# Holding an Acidic, Greasy Helix Face: An Antibody Against a Bacterial Endonuclease Domain

## The problem the site poses

How does a binder hold a surface that is both charged and greasy? The target here is an endonuclease domain-containing protein from bacteria. At the site in question, acidic side chains stand among hydrophobic ones, with a few arginines nearby. Positive or hydrogen-bonding groups can answer the acids, but the greasy patches need to be covered by something equally greasy. A side chain that suits one spot may be a poor neighbour for the next.

The binder is an antibody Fv, with a heavy chain (HC) and a light chain (LC). Residues are numbered straight along each chain. Every structure and every binding outcome below is calculated, not measured.

Target sequence: MTDEQHPQFTSSPEQWAKLKPRARQMRHEPTRAEDALWQRIRNRRIGGAKFRRQHAVEGFIVDFVCIERRLIVEVDGDIHTLPDQQAYDQQRQALLESRGFRVLRFANADVLQSIEAVAEVIGETLAQ

Starting design: VH: EVQLVESGGGLVKPGGSLKLSCAASGFSFSNYNMSWVRQTPEKRLEWVAMIDADGDKTYYPDSVKGRFTISRDNAKNTLYLQMSSLRSEDTAMYYCARGQPIIPFEYWGQGTLVTVSS VL: DIQMTQSPASQSASLGESVTITCLASQTVKRRLAWYQQKPGKSPQLLIYAIRLHADGVPSRFSGSGSGTKFSFKISSLQAEDFVSYYCQQHYNTPYTFGGGTKLEIK

In silico complex, binder last:
Amino acid sequence: MTDEQHPQFTSSPEQWAKLKPRARQMRHEPTRAEDALWQRIRNRRIGGAKFRRQHAVEGFIVDFVCIERRLIVEVDGDIHTLPDQQAYDQQRQALLESRGFRVLRFANADVLQSIEAVAEVIGETLAQ
Amino acid sequence: EVQLVESGGGLVKPGGSLKLSCAASGFSFSNYNMSWVRQTPEKRLEWVAMIDADGDKTYYPDSVKGRFTISRDNAKNTLYLQMSSLRSEDTAMYYCARGQPIIPFEYWGQGTLVTVSS
Amino acid sequence: DIQMTQSPASQSASLGESVTITCLASQTVKRRLAWYQQKPGKSPQLLIYAIRLHADGVPSRFSGSGSGTKFSFKISSLQAEDFVSYYCQQHYNTPYTFGGGTKLEIK
Repeated sequence: MTDEQHPQFTSSPEQWAKLKPRARQMRHEPTRAEDALWQRIRNRRIGGAKFRRQHAVEGFIVDFVCIERRLIVEVDGDIHTLPDQQAYDQQRQALLESRGFRVLRFANADVLQSIEAVAEVIGETLAQ
Repeated sequence: EVQLVESGGGLVKPGGSLKLSCAASGFSFSNYNMSWVRQTPEKRLEWVAMIDADGDKTYYPDSVKGRFTISRDNAKNTLYLQMSSLRSEDTAMYYCARGQPIIPFEYWGQGTLVTVSS
Repeated sequence: DIQMTQSPASQSASLGESVTITCLASQTVKRRLAWYQQKPGKSPQLLIYAIRLHADGVPSRFSGSGSGTKFSFKISSLQAEDFVSYYCQQHYNTPYTFGGGTKLEIK
């Protein structure tokens, strides 16, 4: 049984394809940065929050989500300098926010090189 | 696409009043605190007002407190700045800005110019 | 109020060099410290937040460091488009305050 909404999924996949889908959107192998962040946030290690990885929210697969606190955390790759990718990311974020979610995005290098700073931002966001 | 578009700037005499608007689109406006930030002719950046998402709390530096009023209309996705008792030192480019408590002013409008001159 | 003292006010450098800009806060701002870039005729653009984390799309040649009251912003391998203005900002306590800015000029 899928968690996705079928009407949005039917129309959303066509828009998704036109807006340059992210490499991770199709349940690809986790990046090194995604694994590092998972090890840091799993098991309620930040703010007591239960995060799920690679979870469907409103027809999108997100890197990490705490459903009860309505917080999404994304680890973004190096391709985000392209205008089409930026527009897609902004539209996707606006949709998730309209459903009551907050979205945090972190660069791969920040996760790999500054994981405790990333964790602190996540923890402070959860405390709000 | 997140867009913030300011309007309402212009030339005004000292002691006068002016109301700025900022039209927001591309995001859930009612979920965000919003700010006004100004840049003086000497290129100094000064935060001048913030309003929370609900419009319940407002914040000002002493330099404008009592003279400026920030407000919002969430049904119209519009932020406002009512300025009164304007002084020459209020001359600046006024920007509408969206930020989060932990990630400050991530998006800025293009600005609207206010000139206070005799 | 928290004062942000930014230095230098201007800096000359050549393509490919590295530069460092400093901000001193009059009291701790914890991790609520950000850096902005401003190109002529444009609004400011967030580069670094939480001392060292990158805003969306910001190249890795920009980096931040520091703690408490003393903060540094470094640009490695300067590109032509980097010769613009930079500002630090604290957002720990209202009023939120900015440094005085640094104009970076090509040698």

The starting design is the first working design. Each candidate changes the working design of its moment, and replaces it only if it is predicted to bind better.

## First contacts with the acids

What happens when three loops change at once? The first candidate carries HC Ser28Thr, LC Arg31Tyr and LC His54Arg. Ser28, in CDR-H1, packs against target Glu97. Arg31, in CDR-L1, packs on target Glu120 and forms a salt bridge with it. His54, in CDR-L2, packs on target Asp110 and hydrogen-bonds to it through both side chain and backbone.

This variant is predicted to bind far more weakly than the working design, which stays as it is. The model finds no placement reliable enough to read new contacts from. Tyrosine cannot supply arginine's positive charge opposite Glu120, which may contribute, but the three mutations cannot be separated.

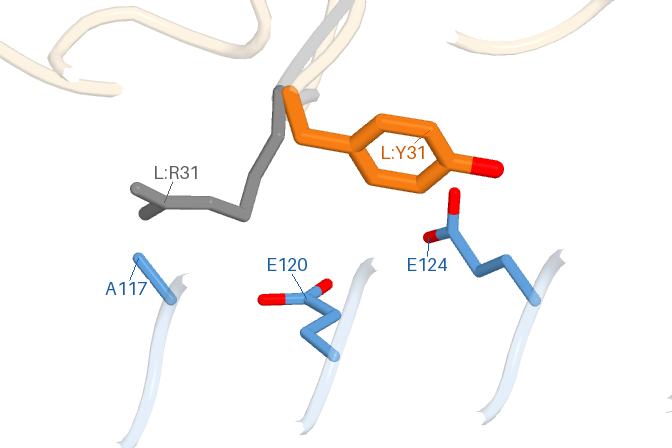
Close-up of LC Arg31Tyr, with the old side chain gray, the new one orange and target residues Ala117, Glu120 and Glu124 blue; the variant is laid onto the earlier design's pose. In every panel, a dashed line is a polar contact in that particular model; the discussion ignores those that don't recur across predictions.

Do small changes of shape and charge matter? The next candidate combines HC Asn31Asp, HC Ile102Leu and LC Asp56Glu. The Asn31 side chain hydrogen-bonds to the backbone of target Glu97. Ile102, in CDR-H3, packs on target Val121, Glu124 and Thr125. LC Asp56 sits close to target Asp76, a pairing of like charges.

Compared with the working design, it is predicted to bind much worse, and is set aside. The whole pose changes: Leu102 now packs on target Phe106, Asp110, Ala117 and Val118, while Asp31 and Glu56 keep no steady contact. An acid at HC position 31 probably suits the neighbourhood of Glu97 badly, though three mutations share the result.

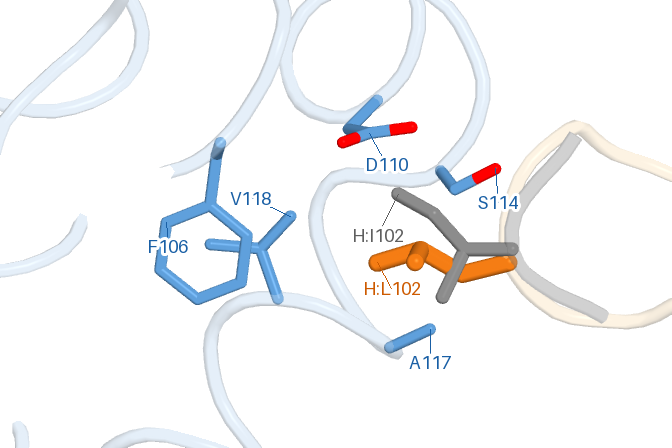
Close-up of HC Ile102Leu near target Phe106, Asp110, Ser114, Ala117 and Val118, with the old binder laid onto the new pose.

## The light-chain framework and its neighbours

Can a residue that makes only light contact be important? LC Tyr49, in the framework, grazes target Arg105, Phe106 and Val121. This candidate has one mutation, LC Tyr49His.

Might the two designs bind about equally? The prediction says no: the variant binds far worse, and the working design stands. His49 keeps only a slight touch on Val121. Histidine is smaller and more polar than tyrosine, which probably suits this greasy spot less, yet so small a loss of contact does not fully explain so large a drop.

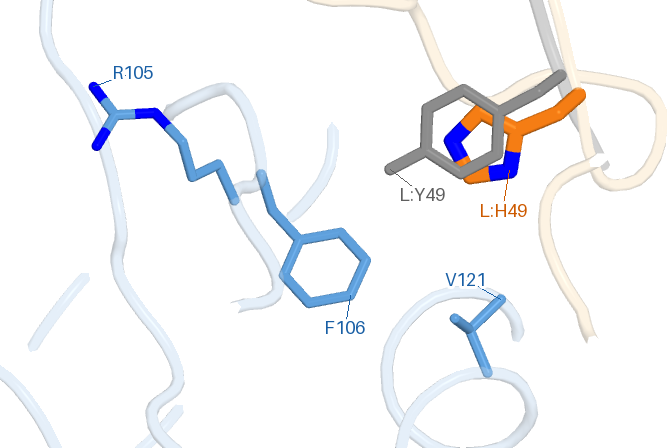
Close-up of LC Tyr49His, with target Arg105, Phe106 and Val121.

What if the same tyrosine becomes an acid, and another acid joins it? Here HC Pro101Ile, LC Arg32Glu and LC Tyr49Asp come together. Pro101, in CDR-H3, packs on target Gln128. Arg32, in CDR-L1, makes a salt bridge with target Glu124. Tyr49 makes the light contacts just described.

Does this reduce the hold on the target? Yes, by a large margin in the prediction, so nothing is carried forward. No dependable pose emerges. Glu32 would set a negative charge where a positive one had met Glu124, a likely source of repulsion, but the candidate does not isolate it.

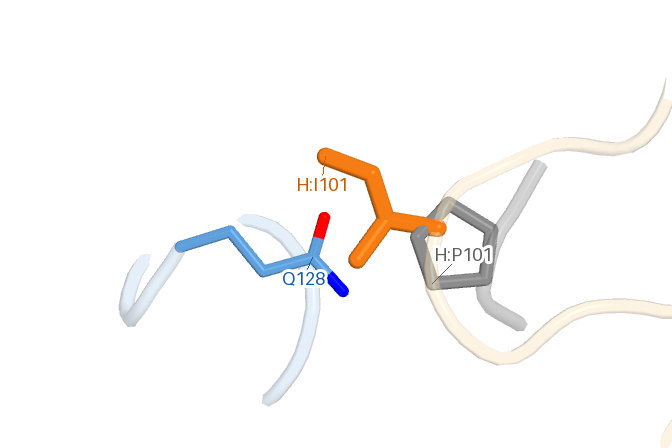
Close-up of HC Pro101Ile beside target Gln128, with the variant laid onto the earlier design's pose.

How much does one greasy side chain contribute? LC Leu53, in CDR-L2, packs on target Phe106, Asp110, Ala117 and Val118. The sole mutation is LC Leu53Ala.

Does the antibody attach better afterwards? No, it is expected to attach far less well, and Leu53 stays. The pose moves, leaving Ala53 with only faint contact to target Glu120, Val121 and Glu124. Alanine is probably too short to cover the patch that leucine fills.

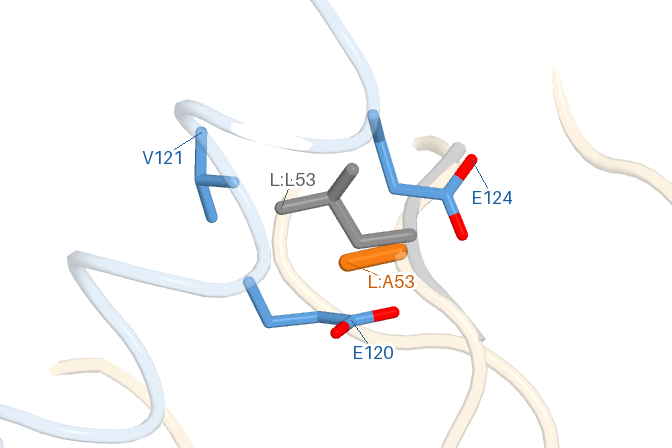
Close-up of LC Leu53Ala near target Glu120, Val121 and Glu124, with the old binder laid onto the new pose.

Would a larger aromatic ring serve at LC position 49? This candidate has LC Tyr49Trp, alongside HC Tyr32Phe and HC Tyr107Lys. HC Tyr32, in CDR-H1, packs on target Glu97 and hydrogen-bonds to it. HC Tyr107, in CDR-H3, has no steady target contact, and LC Tyr49 still makes only its light ones.

The trio is predicted to bind much more weakly than the working design, which is kept. In a different pose, Trp49 packs on target Ala117, Glu120 and Val121, but Phe32 and Lys107 have no steady contact. Phenylalanine lacks the hydroxyl group of tyrosine, so it cannot replace the side-chain hydrogen bond to Glu97. That may be part of the loss.

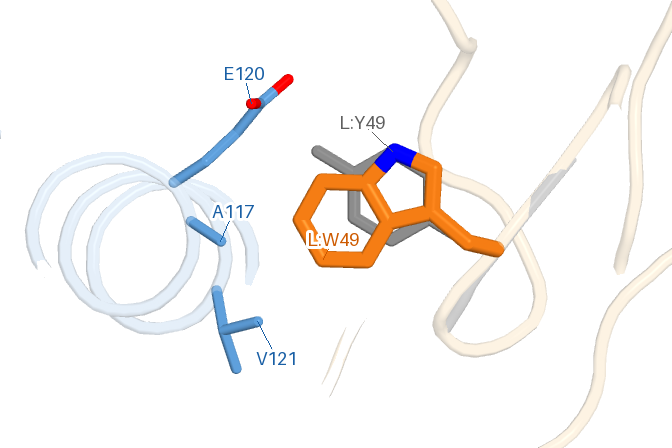
Close-up of LC Tyr49Trp with target Ala117, Glu120 and Val121, with the old binder laid onto the new pose.

## CDR-L2 beside Ser114

Does an arginine have to be an arginine? LC Arg52 hydrogen-bonds to target Ser114 and packs on Ser114 and Ala117. The candidate is LC Arg52Gln alone.

Compared with the working design, it is predicted to bind better, so Gln52 is carried forward. Glutamine keeps the same hydrogen bond and the same packing. The contacts therefore do not explain the gain; one possibility is that a neutral side chain does this job without the cost of burying a charge.

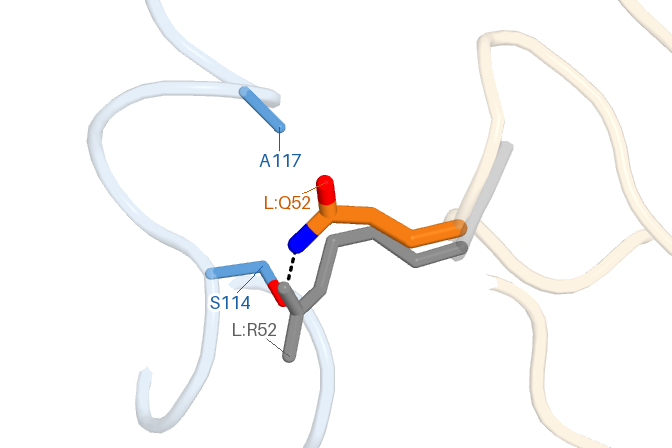
Close-up of LC Arg52Gln, with target Ser114 and Ala117.

What do more hydrophobic side chains do around this new working design? HC Ser28Phe, LC Arg31Phe and LC Leu53Ile are tried together. Ser28 now only grazes target Glu97 and Ser98. Arg31 packs on target Ala117 and Glu120 and keeps its salt bridge with Glu120. Leu53 covers the same patch as before.

Are the two designs equal? Not by the prediction, which has the variant binding worse, though not drastically so. The working design is unchanged. Phe28 packs on Ser98, Phe31 packs on Glu120 without a salt bridge, and Ile53 keeps every contact of Leu53. LC Tyr49 gains packing on Val121, while HC Tyr32 loses its packing on Glu97. The missing charge at position 31 is a plausible cause, but not an isolated one.

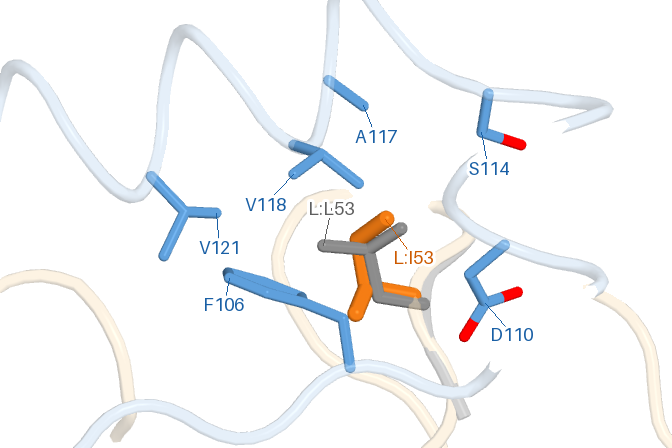
Close-up of LC Leu53Ile, with target Phe106, Asp110, Ser114, Ala117, Val118 and Val121.

## CDR-H1 around Glu97

Can a loop give up a polar side chain and some bulk at once? The candidate joins HC Ser28Gly, HC Asn31Leu and HC Ile102Gly. Ser28 grazes Glu97 and Ser98, the Asn31 side chain hydrogen-bonds to the Glu97 backbone, and Ile102 packs on Val121 and Glu124.

Does that loosen the grip? No, the predicted hold becomes firmer, and all three mutations join Gln52 in the working design. Gly28 hydrogen-bonds to Glu97 through its backbone. Leu31 packs on target Glu97, Gly100 and Arg102. Gly102 makes only slight contact, while HC Ile103 and LC Tyr49 now pack on Val121. Leucine's greasy surface may more than repay the lost hydrogen bond, but the credit belongs to the group.

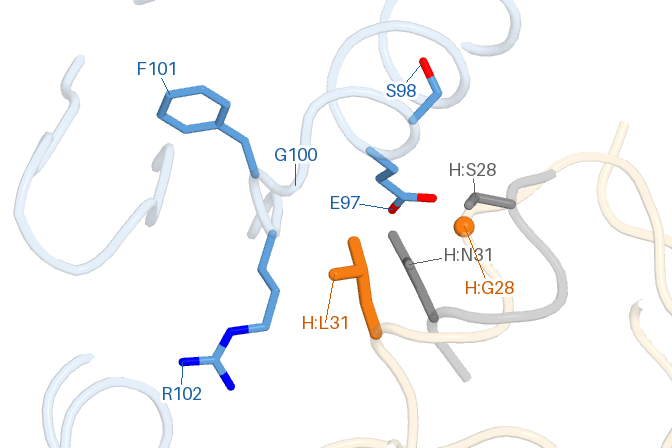
Close-up of HC Asn31Leu and HC Ser28Gly, with target Glu97, Ser98, Gly100, Phe101 and Arg102.

Is an extra hydrogen bond always worth having? HC Asn33, also in CDR-H1, has no steady target contact. The mutation is HC Asn33Tyr.

Does the binder attach better? No, about as well as before, according to the model, so Asn33 stays. Tyr33 does form a hydrogen bond to target Gln128. The contacts do not say why this brings no predicted gain; its benefit may be offset elsewhere.

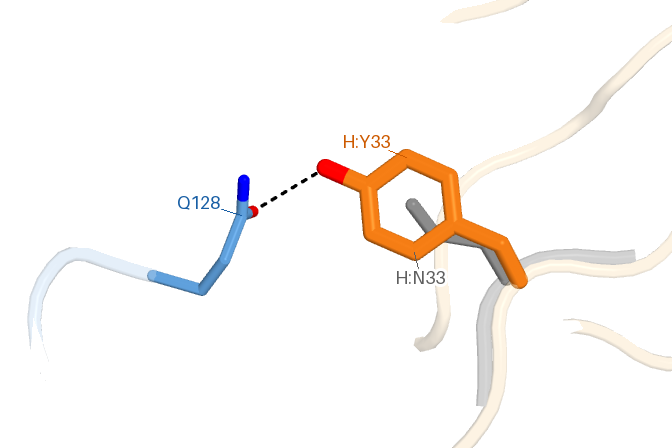
Close-up of HC Asn33Tyr, with target Gln128.

Gly28 has no side chain, so is there room for one? HC Gly28Leu tests the position alone, starting from the backbone hydrogen bond to Glu97.

The variant is predicted to bind more weakly than the working design, and Gly28 remains. Leu28 keeps the backbone bond and adds packing on Glu97, but HC Leu31 loses its packing on Gly100 and Arg102. The added bulk probably disturbs its more useful neighbour.

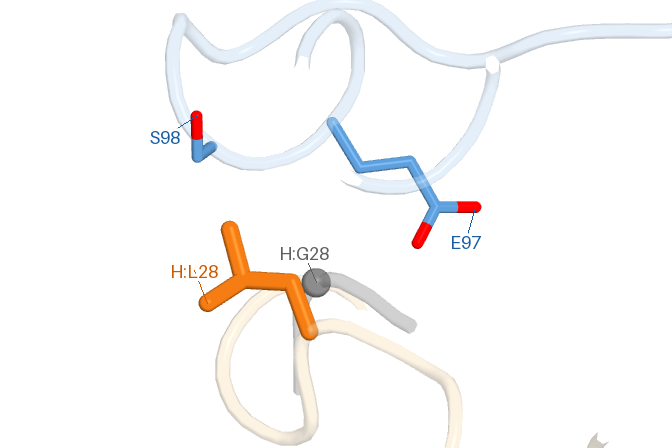
Close-up of HC Gly28Leu, with target Glu97 and Ser98.

What of a residue that touches nothing? HC Asp56, in CDR-H2, has no steady target contact. The candidate is HC Asp56Ser.

It is expected to bind comparably, and the working design stays put. Ser56 also makes no steady contact, though HC Asn33 gains a hydrogen bond to Gln128. With no direct contact to lose, little change is unsurprising.

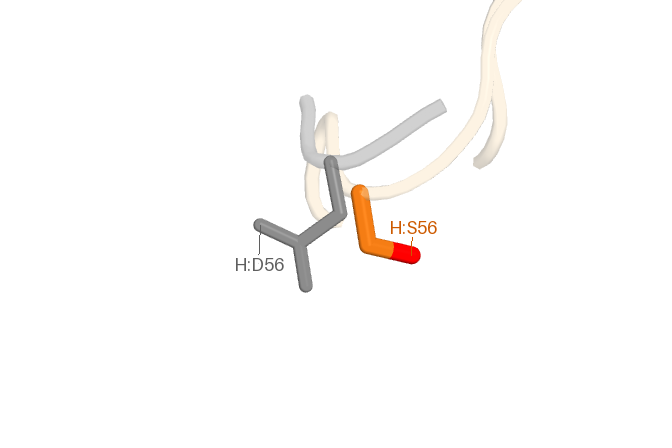
Close-up of HC Asp56Ser, where no target residue is close enough to be drawn.

Does the exact shape of the greasy residue at HC position 31 matter? Leu31 packs on Glu97, Gly100 and Arg102, and HC Leu31Ile is the only mutation.

Here the two designs are indeed predicted to bind about equally, and Leu31 is retained. Ile31 packs on Glu97 and Arg102 and adds a backbone hydrogen bond to Arg102, but gives up Gly100. Two hydrophobic side chains of the same size seem interchangeable here.

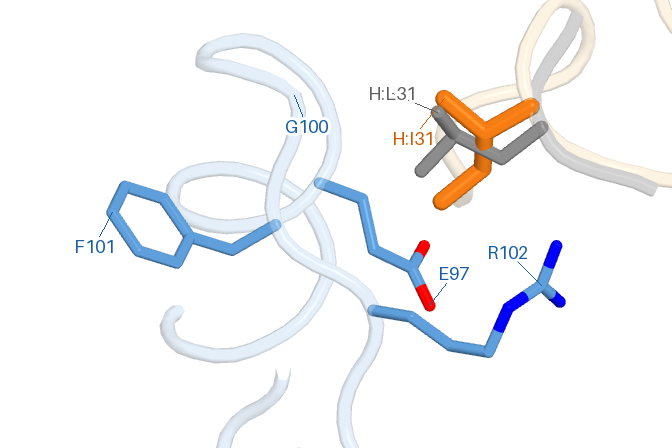
Close-up of HC Leu31Ile, with target Glu97, Gly100, Phe101 and Arg102.

## Both chains together

And if that greasy residue becomes an acid? HC Leu31Asp arrives with HC Ile103Leu and LC Gln52Lys. Leu31 has the packing just described, Ile103 packs on Val121, and Gln52 hydrogen-bonds to and packs on Ser114.

Is the hold reduced? Yes, severely, in the prediction, and none of the three is kept. No reliable pose is available. Asp31 gives up leucine's greasy surface and brings a negative charge towards Glu97, a likely but unisolated problem.

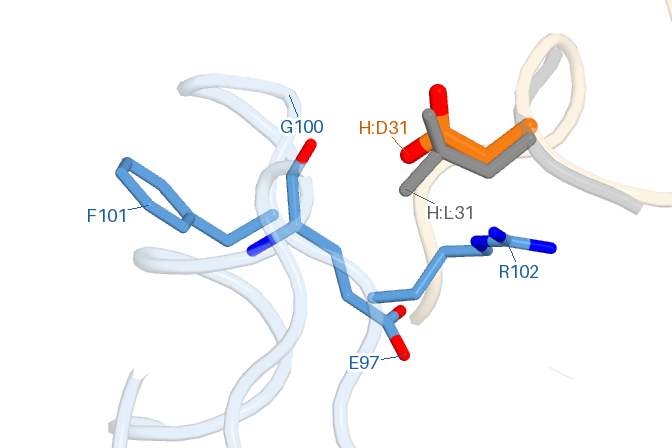
Close-up of HC Leu31Asp near target Glu97, Gly100, Phe101 and Arg102, with the variant laid onto the earlier design's pose.

Can a polar side chain take over from LC Leu53? LC Leu53Asn comes with HC Pro101Asn and LC Asp56Ser. Leu53 packs on Asp110, Ala117 and Val118, Pro101 packs on Gln128, and LC Asp56 remains near the like-charged Asp76.

Does the antibody attach better? No, far less well by the model's estimate, and the working design holds its place. Again the pose is too uncertain to read. Asparagine is a poor match for a greasy patch, which may matter, but any effect of removing the charge near Asp76 stays hidden.

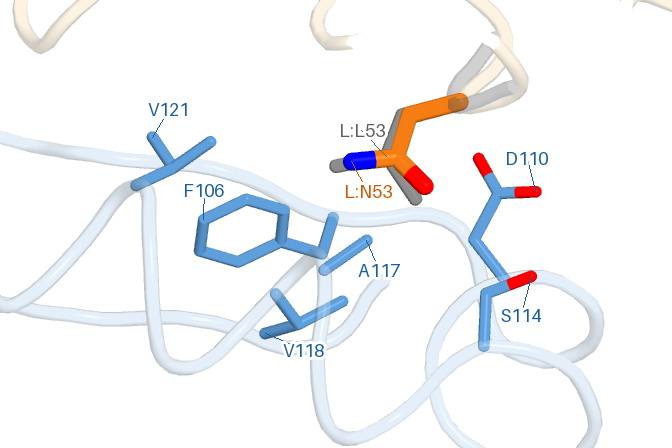
Close-up of LC Leu53Asn near target Phe106, Asp110, Ser114, Ala117, Val118 and Val121, with the variant laid onto the earlier design's pose.

What if two aromatic residues and a histidine all change? The mutations are HC Tyr32His, LC Tyr49Val and LC His54Lys. Tyr32 packs on and hydrogen-bonds to Glu97, Tyr49 packs on Val121, and His54 holds Asp110 by packing and by side-chain and backbone hydrogen bonds.

The prediction is much weaker binding than the working design, so all three original residues stay. No trustworthy contacts can be given. Valine lacks tyrosine's aromatic ring, one possible factor among several.

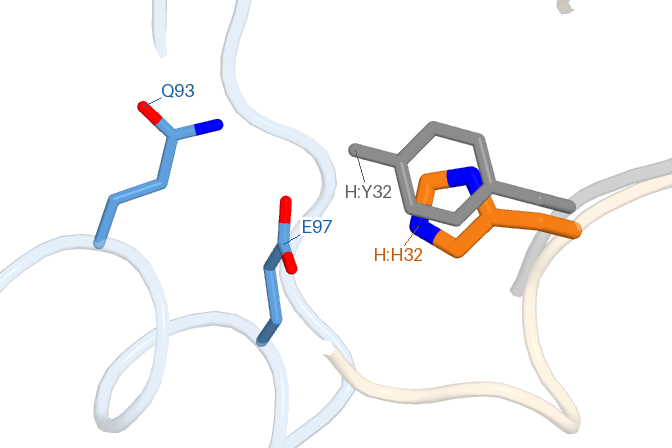
Close-up of HC Tyr32His near target Gln93 and Glu97, with the variant laid onto the earlier design's pose.

How far can the greasy contacts be stripped back? HC Pro101Ala, HC Ile103Lys and LC Leu53Gly are combined. Pro101 packs on Gln128, Ile103 on Val121, and Leu53 on Asp110, Ala117 and Val118.

This candidate is predicted to bind far worse, and the working design is not replaced. The model offers no secure pose. Glycine has no side chain with which to cover Leu53's patch, a probable part of the loss.

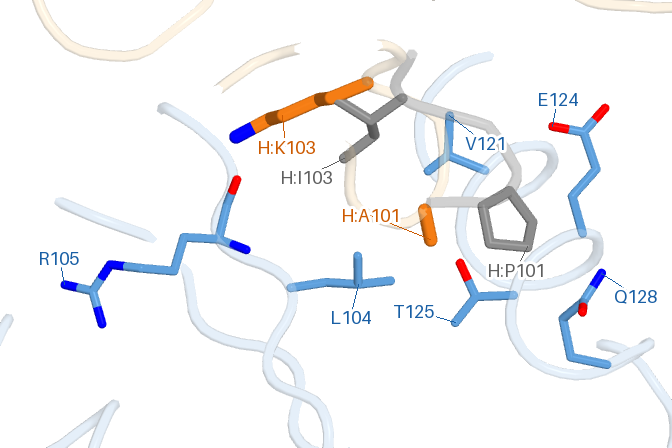
Close-up of HC Pro101Ala and HC Ile103Lys near target Leu104, Arg105, Val121, Glu124, Thr125 and Gln128, with the variant laid onto the earlier design's pose.

## The design that remains

The overall best is therefore the starting design with LC Arg52Gln, HC Ser28Gly, HC Asn31Leu and HC Ile102Gly. It is predicted to bind better than the start, through an interface modelled with confidence.

Final design: VH: EVQLVESGGGLVKPGGSLKLSCAASGFGFSLYNMSWVRQTPEKRLEWVAMIDADGDKTYYPDSVKGRFTISRDNAKNTLYLQMSSLRSEDTAMYYCARGQPGIPFEYWGQGTLVTVSS VL: DIQMTQSPASQSASLGESVTITCLASQTVKRRLAWYQQKPGKSPQLLIYAIQLHADGVPSRFSGSGSGTKFSFKISSLQAEDFVSYYCQQHYNTPYTFGGGTKLEIK

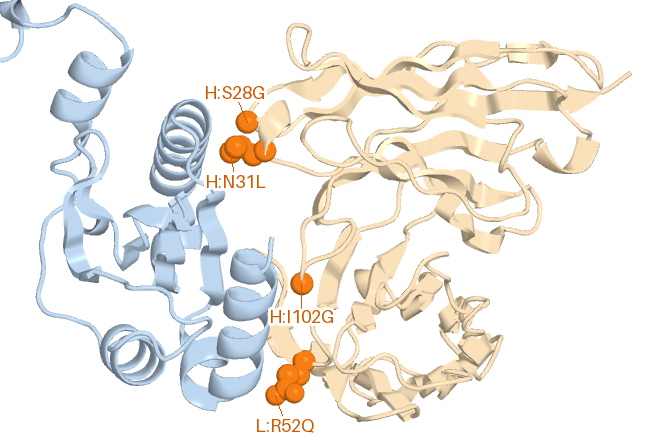
The whole final complex, with the target pale blue, the binder pale orange and the side chains that differ from the start shown as orange spheres.

## What this target wants from a binder

The predictions favor a greasy side chain at LC position 53. Leucine covers Ala117 and Val118 beside Asp110, and shortening it to alanine is costly on its own. Asparagine and glycine appear only in failing groups. Isoleucine keeps the contacts, but is untested alone.

They favor tyrosine at LC position 49: histidine alone is strongly disfavored, and tryptophan, aspartate and valine all appear in groups that fare badly.

Around Glu97, they favor leucine or isoleucine at HC position 31, and glycine at position 28 rather than leucine. Aspartate at position 31 is best avoided, though both tests of it include other mutations. HC Tyr32 is worth keeping for its contacts with Glu97, with the same caution.

Beside Ser114, neutral, polar glutamine at LC position 52 is preferred to arginine. LC Arg31 and Arg32 face Glu120 and Glu124, and LC His54 holds Asp110; keeping them is sensible, but no candidate isolates their value. The same is true of HC Pro101 against Gln128 and HC Ile103 against Val121. HC positions 33 and 56 tolerate the single changes tried.

The broad lesson is to cover the greasy patches fully, answer the acids with positive or hydrogen-bonding groups, and avoid placing new negative charges beside them.